Edits to a minibinder against bacterial DNA polymerase subunit beta

Target, DNA polymerase subunit beta: MNKSEALRFFEEHRQVLVGRFGIKRLALFGSVVRDQADKDSDLDVLVEFEPGNPYRRYFDLLFYLEDQLHCPIDLVCADAVRPQILPYIEKEALYVA

Starting binder: SEFRRRADLIVKTLREAVEASKSPEAREVFQRLLDLYNEIADSPEFQDRAIDLMDEIYEAKNQ

Computed backbone of the complex, before any changes:
């Protein structure tokens, strides 16, 4: 999955993603955003959910993305990432919702 | 199977969350999730029935 393909998908599905999964913010990061992804690269996704039970939302979103994109997904909750790592993710984050 | 892979991921993730919480109630609900996994991990039904248990784990952790 390259950067252009990923951006097209998230733009086209933005309203579904936000409304269906209760997403406050959604960003891409990692090798795809840097245009360094190969066929084996994960799509790295950072998510912040609206308040509520995050467990079901996390797996619902993860499995939806897997079913739609057919590539490995690395889905990271902003609330769960170590505070010292978050700034490095935010530096390259490309917000798509 | 794909259903089993997803069931494995659910159990792994919730185990870590429950162990961190130290809630006896959350641990008890997680055991019920394990029982369900052992029964139907290869079925799409596992994910559907696990939803209620995930809700219970969340509630138990926040008491």
């Amino acid at each position: 999955m390259n950067k252009s393909e990923a951006l097209r998908f998230f733009e086209e599905h933005r309203q579904v993603l936000v409304g269906r999964f209760g997403i406050k913010r959604l960003a891409l990061f990692g090798s795809v955003v840097r245009d360094q992804a190969d066929k084996d690269s994960d799509l790295d996704v950072l998510v912040e959910f609206e308040p509520g039970n995050p467990y079901r939302r996390y797996f619902d979103l993860l499995f939806y993305l897997e079913d739609q994109l057919h590539c490995p997904i690395d889905l990271v909750c902003a609330d769960a990432v170590r505070p010292q790592i978050l700034p490095y993710i935010e530096k390259e984050a490309l917000y798509v919702a | 199977s794909e259903f089993r892979r997803r069931a494995d991921l659910i159990v792994k993730t919730l185990r870590e969350a429950v162990e961190a919480s130290k809630s006896p109630e959350a641990r008890e609900v997680f055991q019920r999730l394990l029982d369900l996994y052992n029964e139907i991990a290869d079925s799409p039904e596992f994910q559907d029935r696990a939803i209620d248990l995930m809700d219970e784990i969340y509630e138990a952790k926040n008491q």

All structures and outcomes here are computed predictions, and none was measured in a laboratory.

1. What does Arg6→Lys + Thr13→Lys do to the starting binder? Result: It is predicted to diminish binding, so the start remains the working design. Arg6 forms salt bridges with target Glu66 and Asp67, whereas Lys6 keeps only the second. Lys13 gains one with target Asp74, but binder Ala17 leaves target Tyr55. Arginine's broader charged group may span the two acids better.

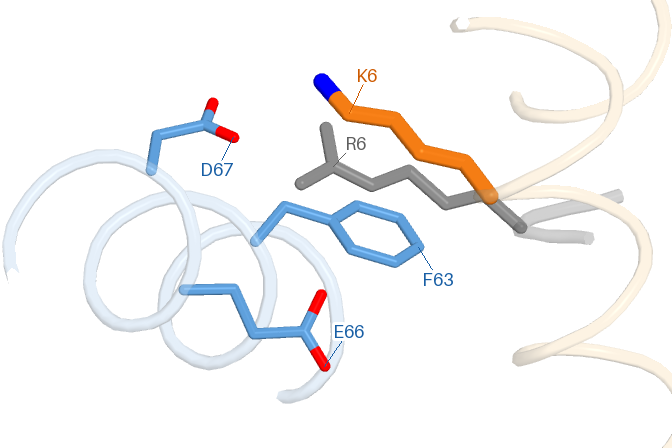
Arg6→Lys beside target Phe63, Glu66 and Asp67, with the old side chain gray, the new one orange and target residues blue. These views use one predicted model apiece and draw its polar contacts as dashes; some don't hold up in repeat predictions, and the text doesn't count them.

2. How does Ile51→Leu + Tyr58→Trp fare? Result: This mutant is expected to enhance affinity and becomes the working design. Leu51 still rests on target Arg56 and adds a backbone hydrogen bond to it, while binder Asp52 gains a salt bridge there. Trp58 covers the same target stretch as tyrosine, Gly52 through Tyr55, perhaps more fully with its larger ring.

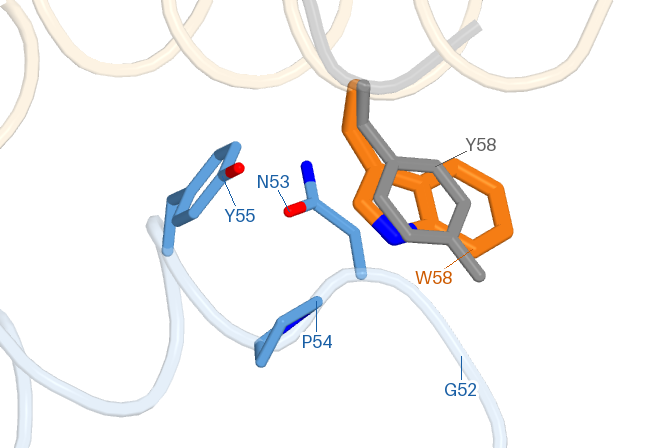
Tyr58→Trp beside target Gly52, Asn53, Pro54 and Tyr55.

3. What follows from Gln47→Glu + Lys61→His? Result: Predicted binding diminishes, and the edits are dropped. Binder position 47 still touches target Phe63, and position 61 keeps its packing and hydrogen bond with target Tyr55. The contacts do not explain the loss.

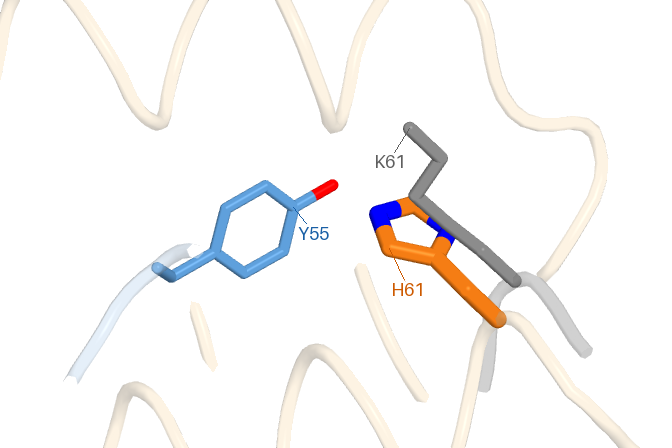
Lys61→His beside target Tyr55.

4. What is the effect of Arg5→Leu + Leu14→Asp? Result: The pair is expected to reduce affinity sharply and is discarded. The mutant cannot be placed reliably on the target. Leucine cannot reproduce Arg5's salt bridge with target Glu66, and aspartate puts a charge where Leu14 meets target Tyr55, so either edit could be responsible.

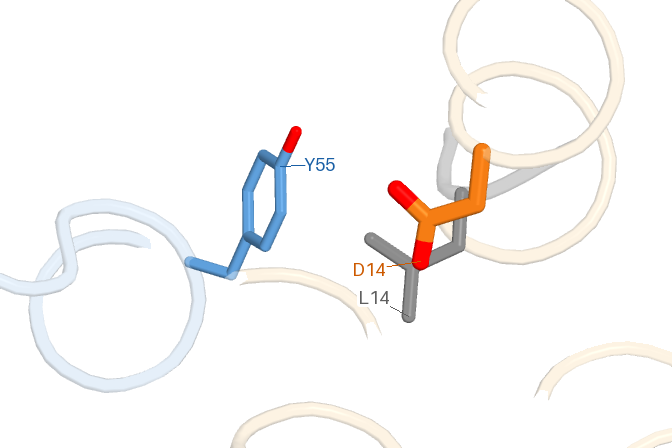
Leu14→Asp, overlaid on the earlier pose, beside target Tyr55.

5. How does Arg5→Lys + Ile10→Phe + Thr13→Ala + Leu51→Met compare? Result: It is predicted to diminish binding greatly, leaving the working design unchanged. Met51 spreads across target Arg56, Phe59, Asp60 and Phe63 but lacks leucine's backbone hydrogen bond. The binder shifts, position 5 loses its salt bridge with target Glu66, and binder Leu9 and Leu14 leave target Phe59 and Tyr55, respectively.

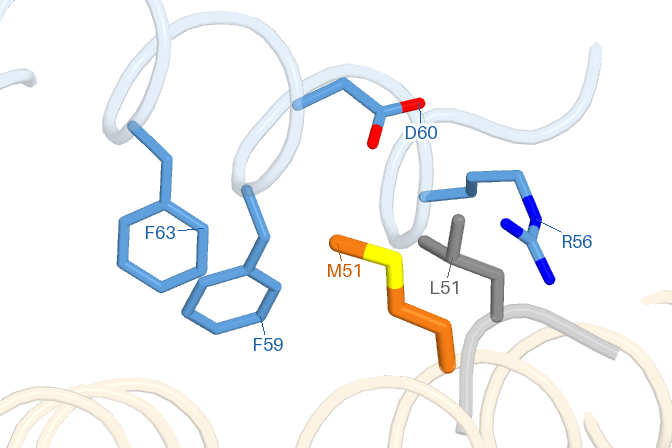
Leu51→Met beside target Arg56, Phe59, Asp60 and Phe63.

6. What happens with Thr13→Ser + Leu51→Val? Result: Expected affinity falls steeply, and neither edit is kept. The binder moves, with position 13 trading target Phe59 for contact with target Leu62 and hydrogen bonds to target Glu66 and the Ile73 backbone. Val51 touches target Arg56 without the backbone hydrogen bond. The smaller side chains may hold the earlier arrangement poorly.

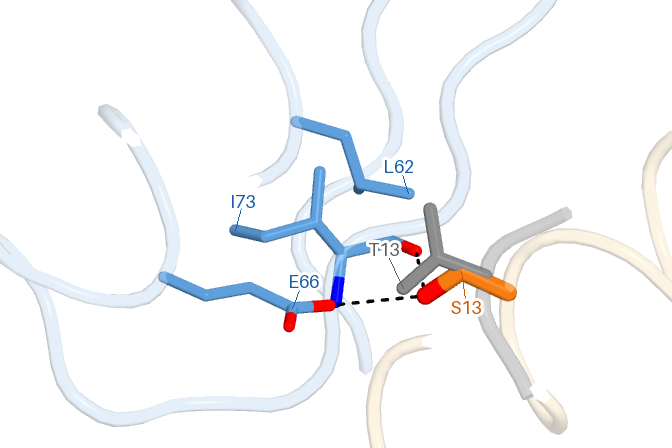
Thr13→Ser, with the old binder overlaid on the new pose, beside target Leu62, Glu66 and Ile73.

7. What does Glu2→Arg + Arg49→Glu + Asp52→Arg + Met54→Val do? Result: The set is predicted to boost binding, and all four edits enter the working design. Glu2 sits near the like-charged target Glu66, whereas Arg2 pairs with target Asp67, plausibly turning repulsion into attraction. Val54 retains target Tyr55 and Phe59, adding contact with target Arg56 and a backbone hydrogen bond to target Asn53. Binder position 52 gives up its salt bridge with target Arg56, and position 49 has no lasting contact either way. No single edit can be credited.

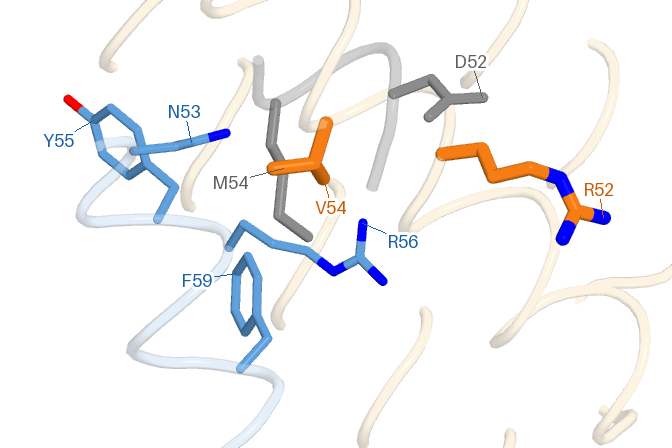
Met54→Val + Asp52→Arg beside target Asn53, Tyr55, Arg56 and Phe59.

8. How does Arg2→Gln + Arg5→Lys + Leu14→Pro + Leu51→Ile fare? Result: This mutant is expected to reduce affinity greatly and is set aside. No dependable bound arrangement emerges. Gln2 lacks the charge that pairs with target Asp67, and proline, replacing a leucine against target Phe59, probably distorts the binder's first helix.

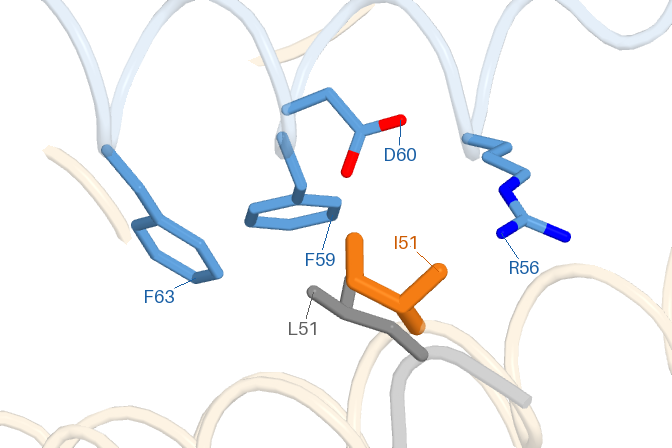
Leu51→Ile beside target Arg56, Phe59, Asp60 and Phe63.

9. What comes of Gln47→Asp + Leu51→Phe? Result: Predicted binding is much diminished, so the working design stands. The shorter Asp47 only grazes target Phe63. Phe51 reaches that ring but loses the backbone hydrogen bond to target Arg56, and binder Val54 comes off target Phe59. The bulkier side chain may wedge its neighbours away.

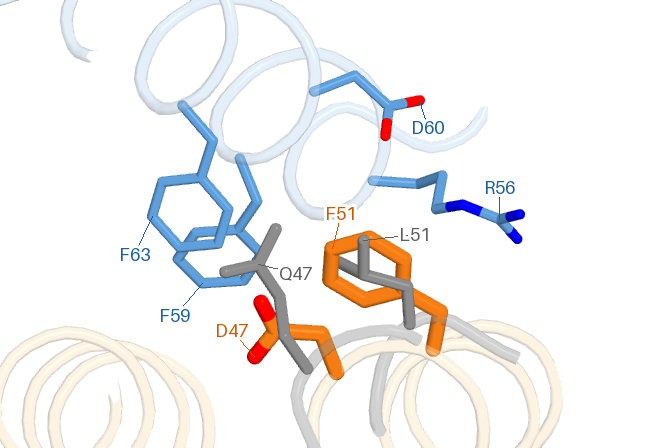
Leu51→Phe + Gln47→Asp beside target Arg56, Phe59, Asp60 and Phe63.

10. What is the effect of Thr13→Lys + Ala17→Ser? Result: A large reduction in affinity is expected, and the pair is dropped. Lys13 keeps target Phe59 but exchanges target Tyr55 for target Tyr58. Binder Ser17 and Lys61 gain hydrogen bonds to target Tyr55, apparently too little to offset the backbone hydrogen bonds lost by binder Leu51 and Val54.

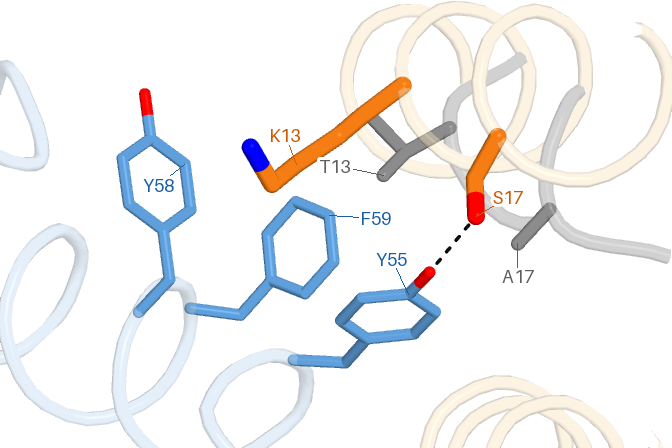
Thr13→Lys + Ala17→Ser beside target Tyr55, Tyr58 and Phe59.

11. How does Arg6→Leu + Ile10→Thr compare? Result: It is predicted to diminish binding severely and is not kept. The binder's placement becomes uncertain. Leucine cannot form Arg6's salt bridges with target Glu66 and Asp67, and threonine likely offers target Phe59 and Phe63 less nonpolar surface than isoleucine does.

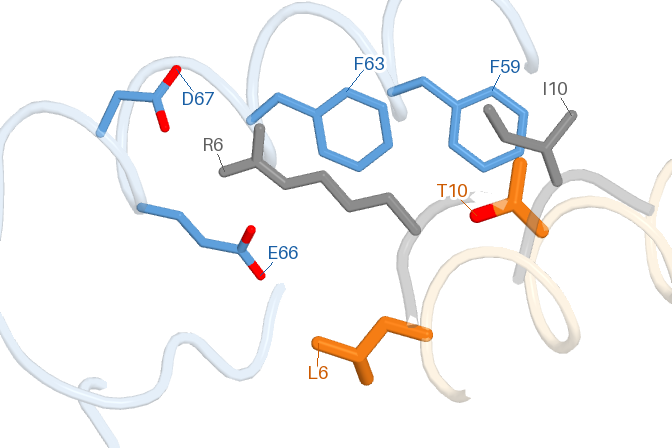
Arg6→Leu + Ile10→Thr, overlaid on the earlier pose, beside target Phe59, Phe63, Glu66 and Asp67.

12. What happens with Ala50→Gly + Lys61→Met? Result: Enhanced affinity is expected, and both edits join the working design. Lys61 hardly reaches target Tyr55, while Met61 lies against it, a plausible match of nonpolar chain and aromatic ring. Neither residue at binder position 50 steadily touches the target, though an indirect effect is possible. Binder Leu51 gains target Phe63, and binder Val54 loses its hydrogen bond to target Asn53.

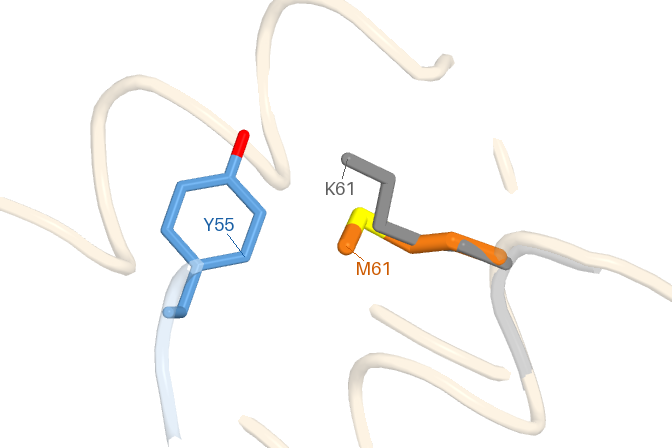
Lys61→Met beside target Tyr55.

13. What follows from Leu51→Arg + Trp58→Tyr? Result: The mutant is predicted to diminish binding markedly and is discarded. In a shifted pose, Arg51 pairs with target Asp60 but gives up leucine's hold on target Arg56, Phe59 and Phe63. Binder Tyr58 touches only target Asn53. One salt bridge seems a poor exchange for that packing.

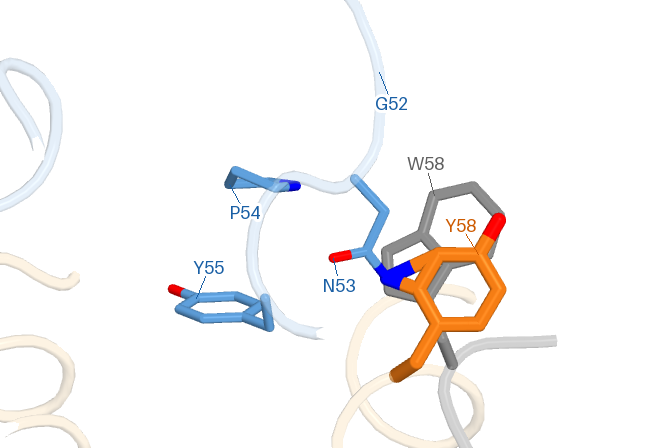
Trp58→Tyr beside target Gly52, Asn53, Pro54 and Tyr55.

14. What does Arg2→Asn + Arg6→Tyr + Leu51→Trp + Trp58→Ser do? Result: Expected affinity is far lower, and the working design stays. No trustworthy complex is modelled. Possible causes include removing two charges facing target Glu66 and Asp67, crowding binder position 51, and losing the ring that covers target Gly52 through Tyr55.

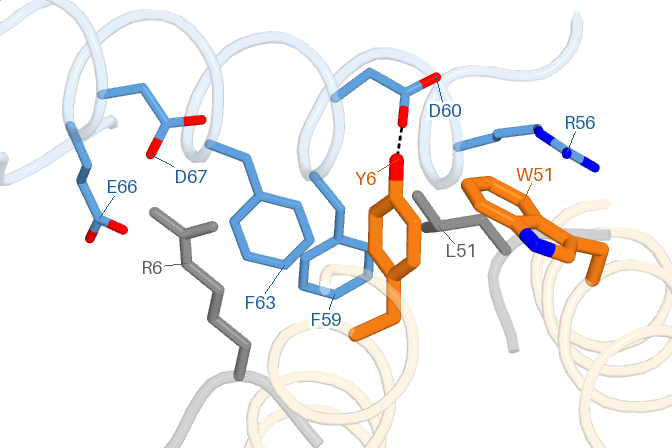
Leu51→Trp + Arg6→Tyr beside target Arg56, Phe59, Asp60, Phe63, Glu66 and Asp67.

15. How does Arg6→Tyr + Leu9→Arg + Ile10→Phe + Leu51→Val fare? Result: These edits are expected to reduce affinity strongly, and none is kept. The mutant has no clear position on the target. All four original residues touch target Phe59 or Phe63, so disturbed packing may compound the removal of Arg6's salt bridges.

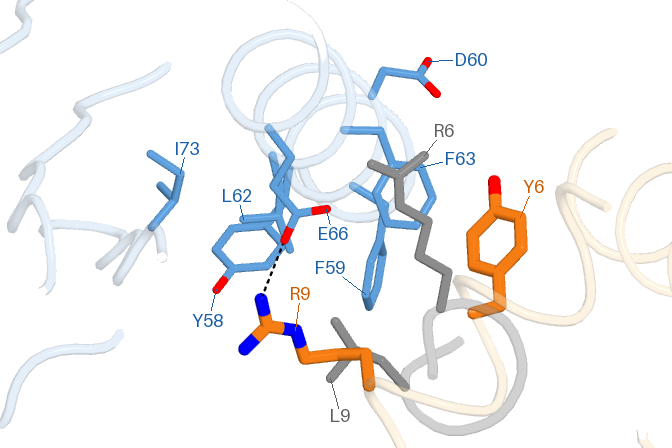
Leu9→Arg + Arg6→Tyr beside target residues including Phe59, Leu62, Phe63 and Glu66.

16. What comes of Thr13→Val + Trp58→Phe? Result: Predicted binding is about unchanged, and the working design is retained. Val13 touches target Tyr55 and Phe59 as threonine does, and Phe58 covers the same target residues as tryptophan, suggesting that similar shapes suffice. Binder Val54 regains its hydrogen bond to target Asn53, while binder Leu51 leaves target Phe63.

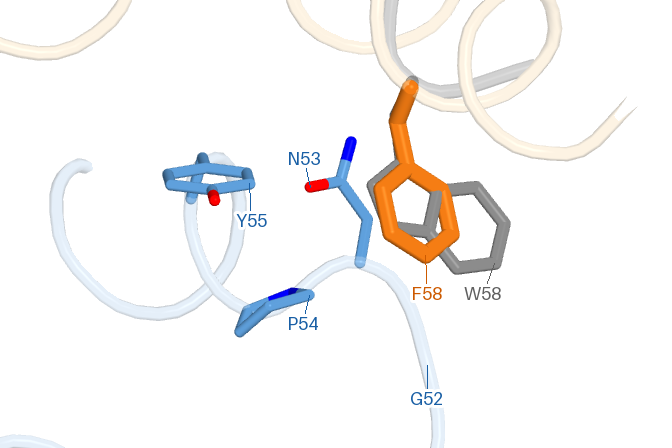
Trp58→Phe beside target Gly52, Asn53, Pro54 and Tyr55.

The best design carries the edits of mutants 2, 7 and 12, has a confidently modelled interface, and is predicted to bind far better than the start: SRFRRRADLIVKTLREAVEASKSPEAREVFQRLLDLYNEIADSPEFQDEGLRLVDEIWEAMNQ

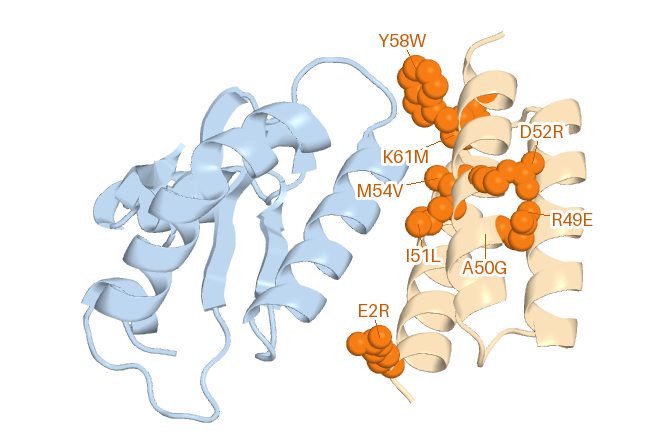
The final complex, with the target pale blue, the binder pale orange and side chains that differ from the start as orange spheres.

The predictions favor a binder that covers target Tyr55, Phe59 and Phe63 with mostly nonpolar side chains and meets target Glu66 and Asp67 with positive charge. On the binder's first helix, that means arginines at 2, 5 and 6, aliphatic residues at 9, 10, 14 and 17, and a small branched threonine or valine at 13. On its third helix, they favor Gln47 against target Phe63, Leu51 and Val54 against target Arg56, Asp55 bonded to target Asn53 and Arg56, an aromatic ring at 58 over target Gly52 through Tyr55, and Met61 against target Tyr55.

Because every mutant combines edits, these preferences are inferences. The predictions disfavor mutants that replace binder Arg6 or Leu51, put charge at binder positions 9, 13 or 14, or insert proline into the first helix.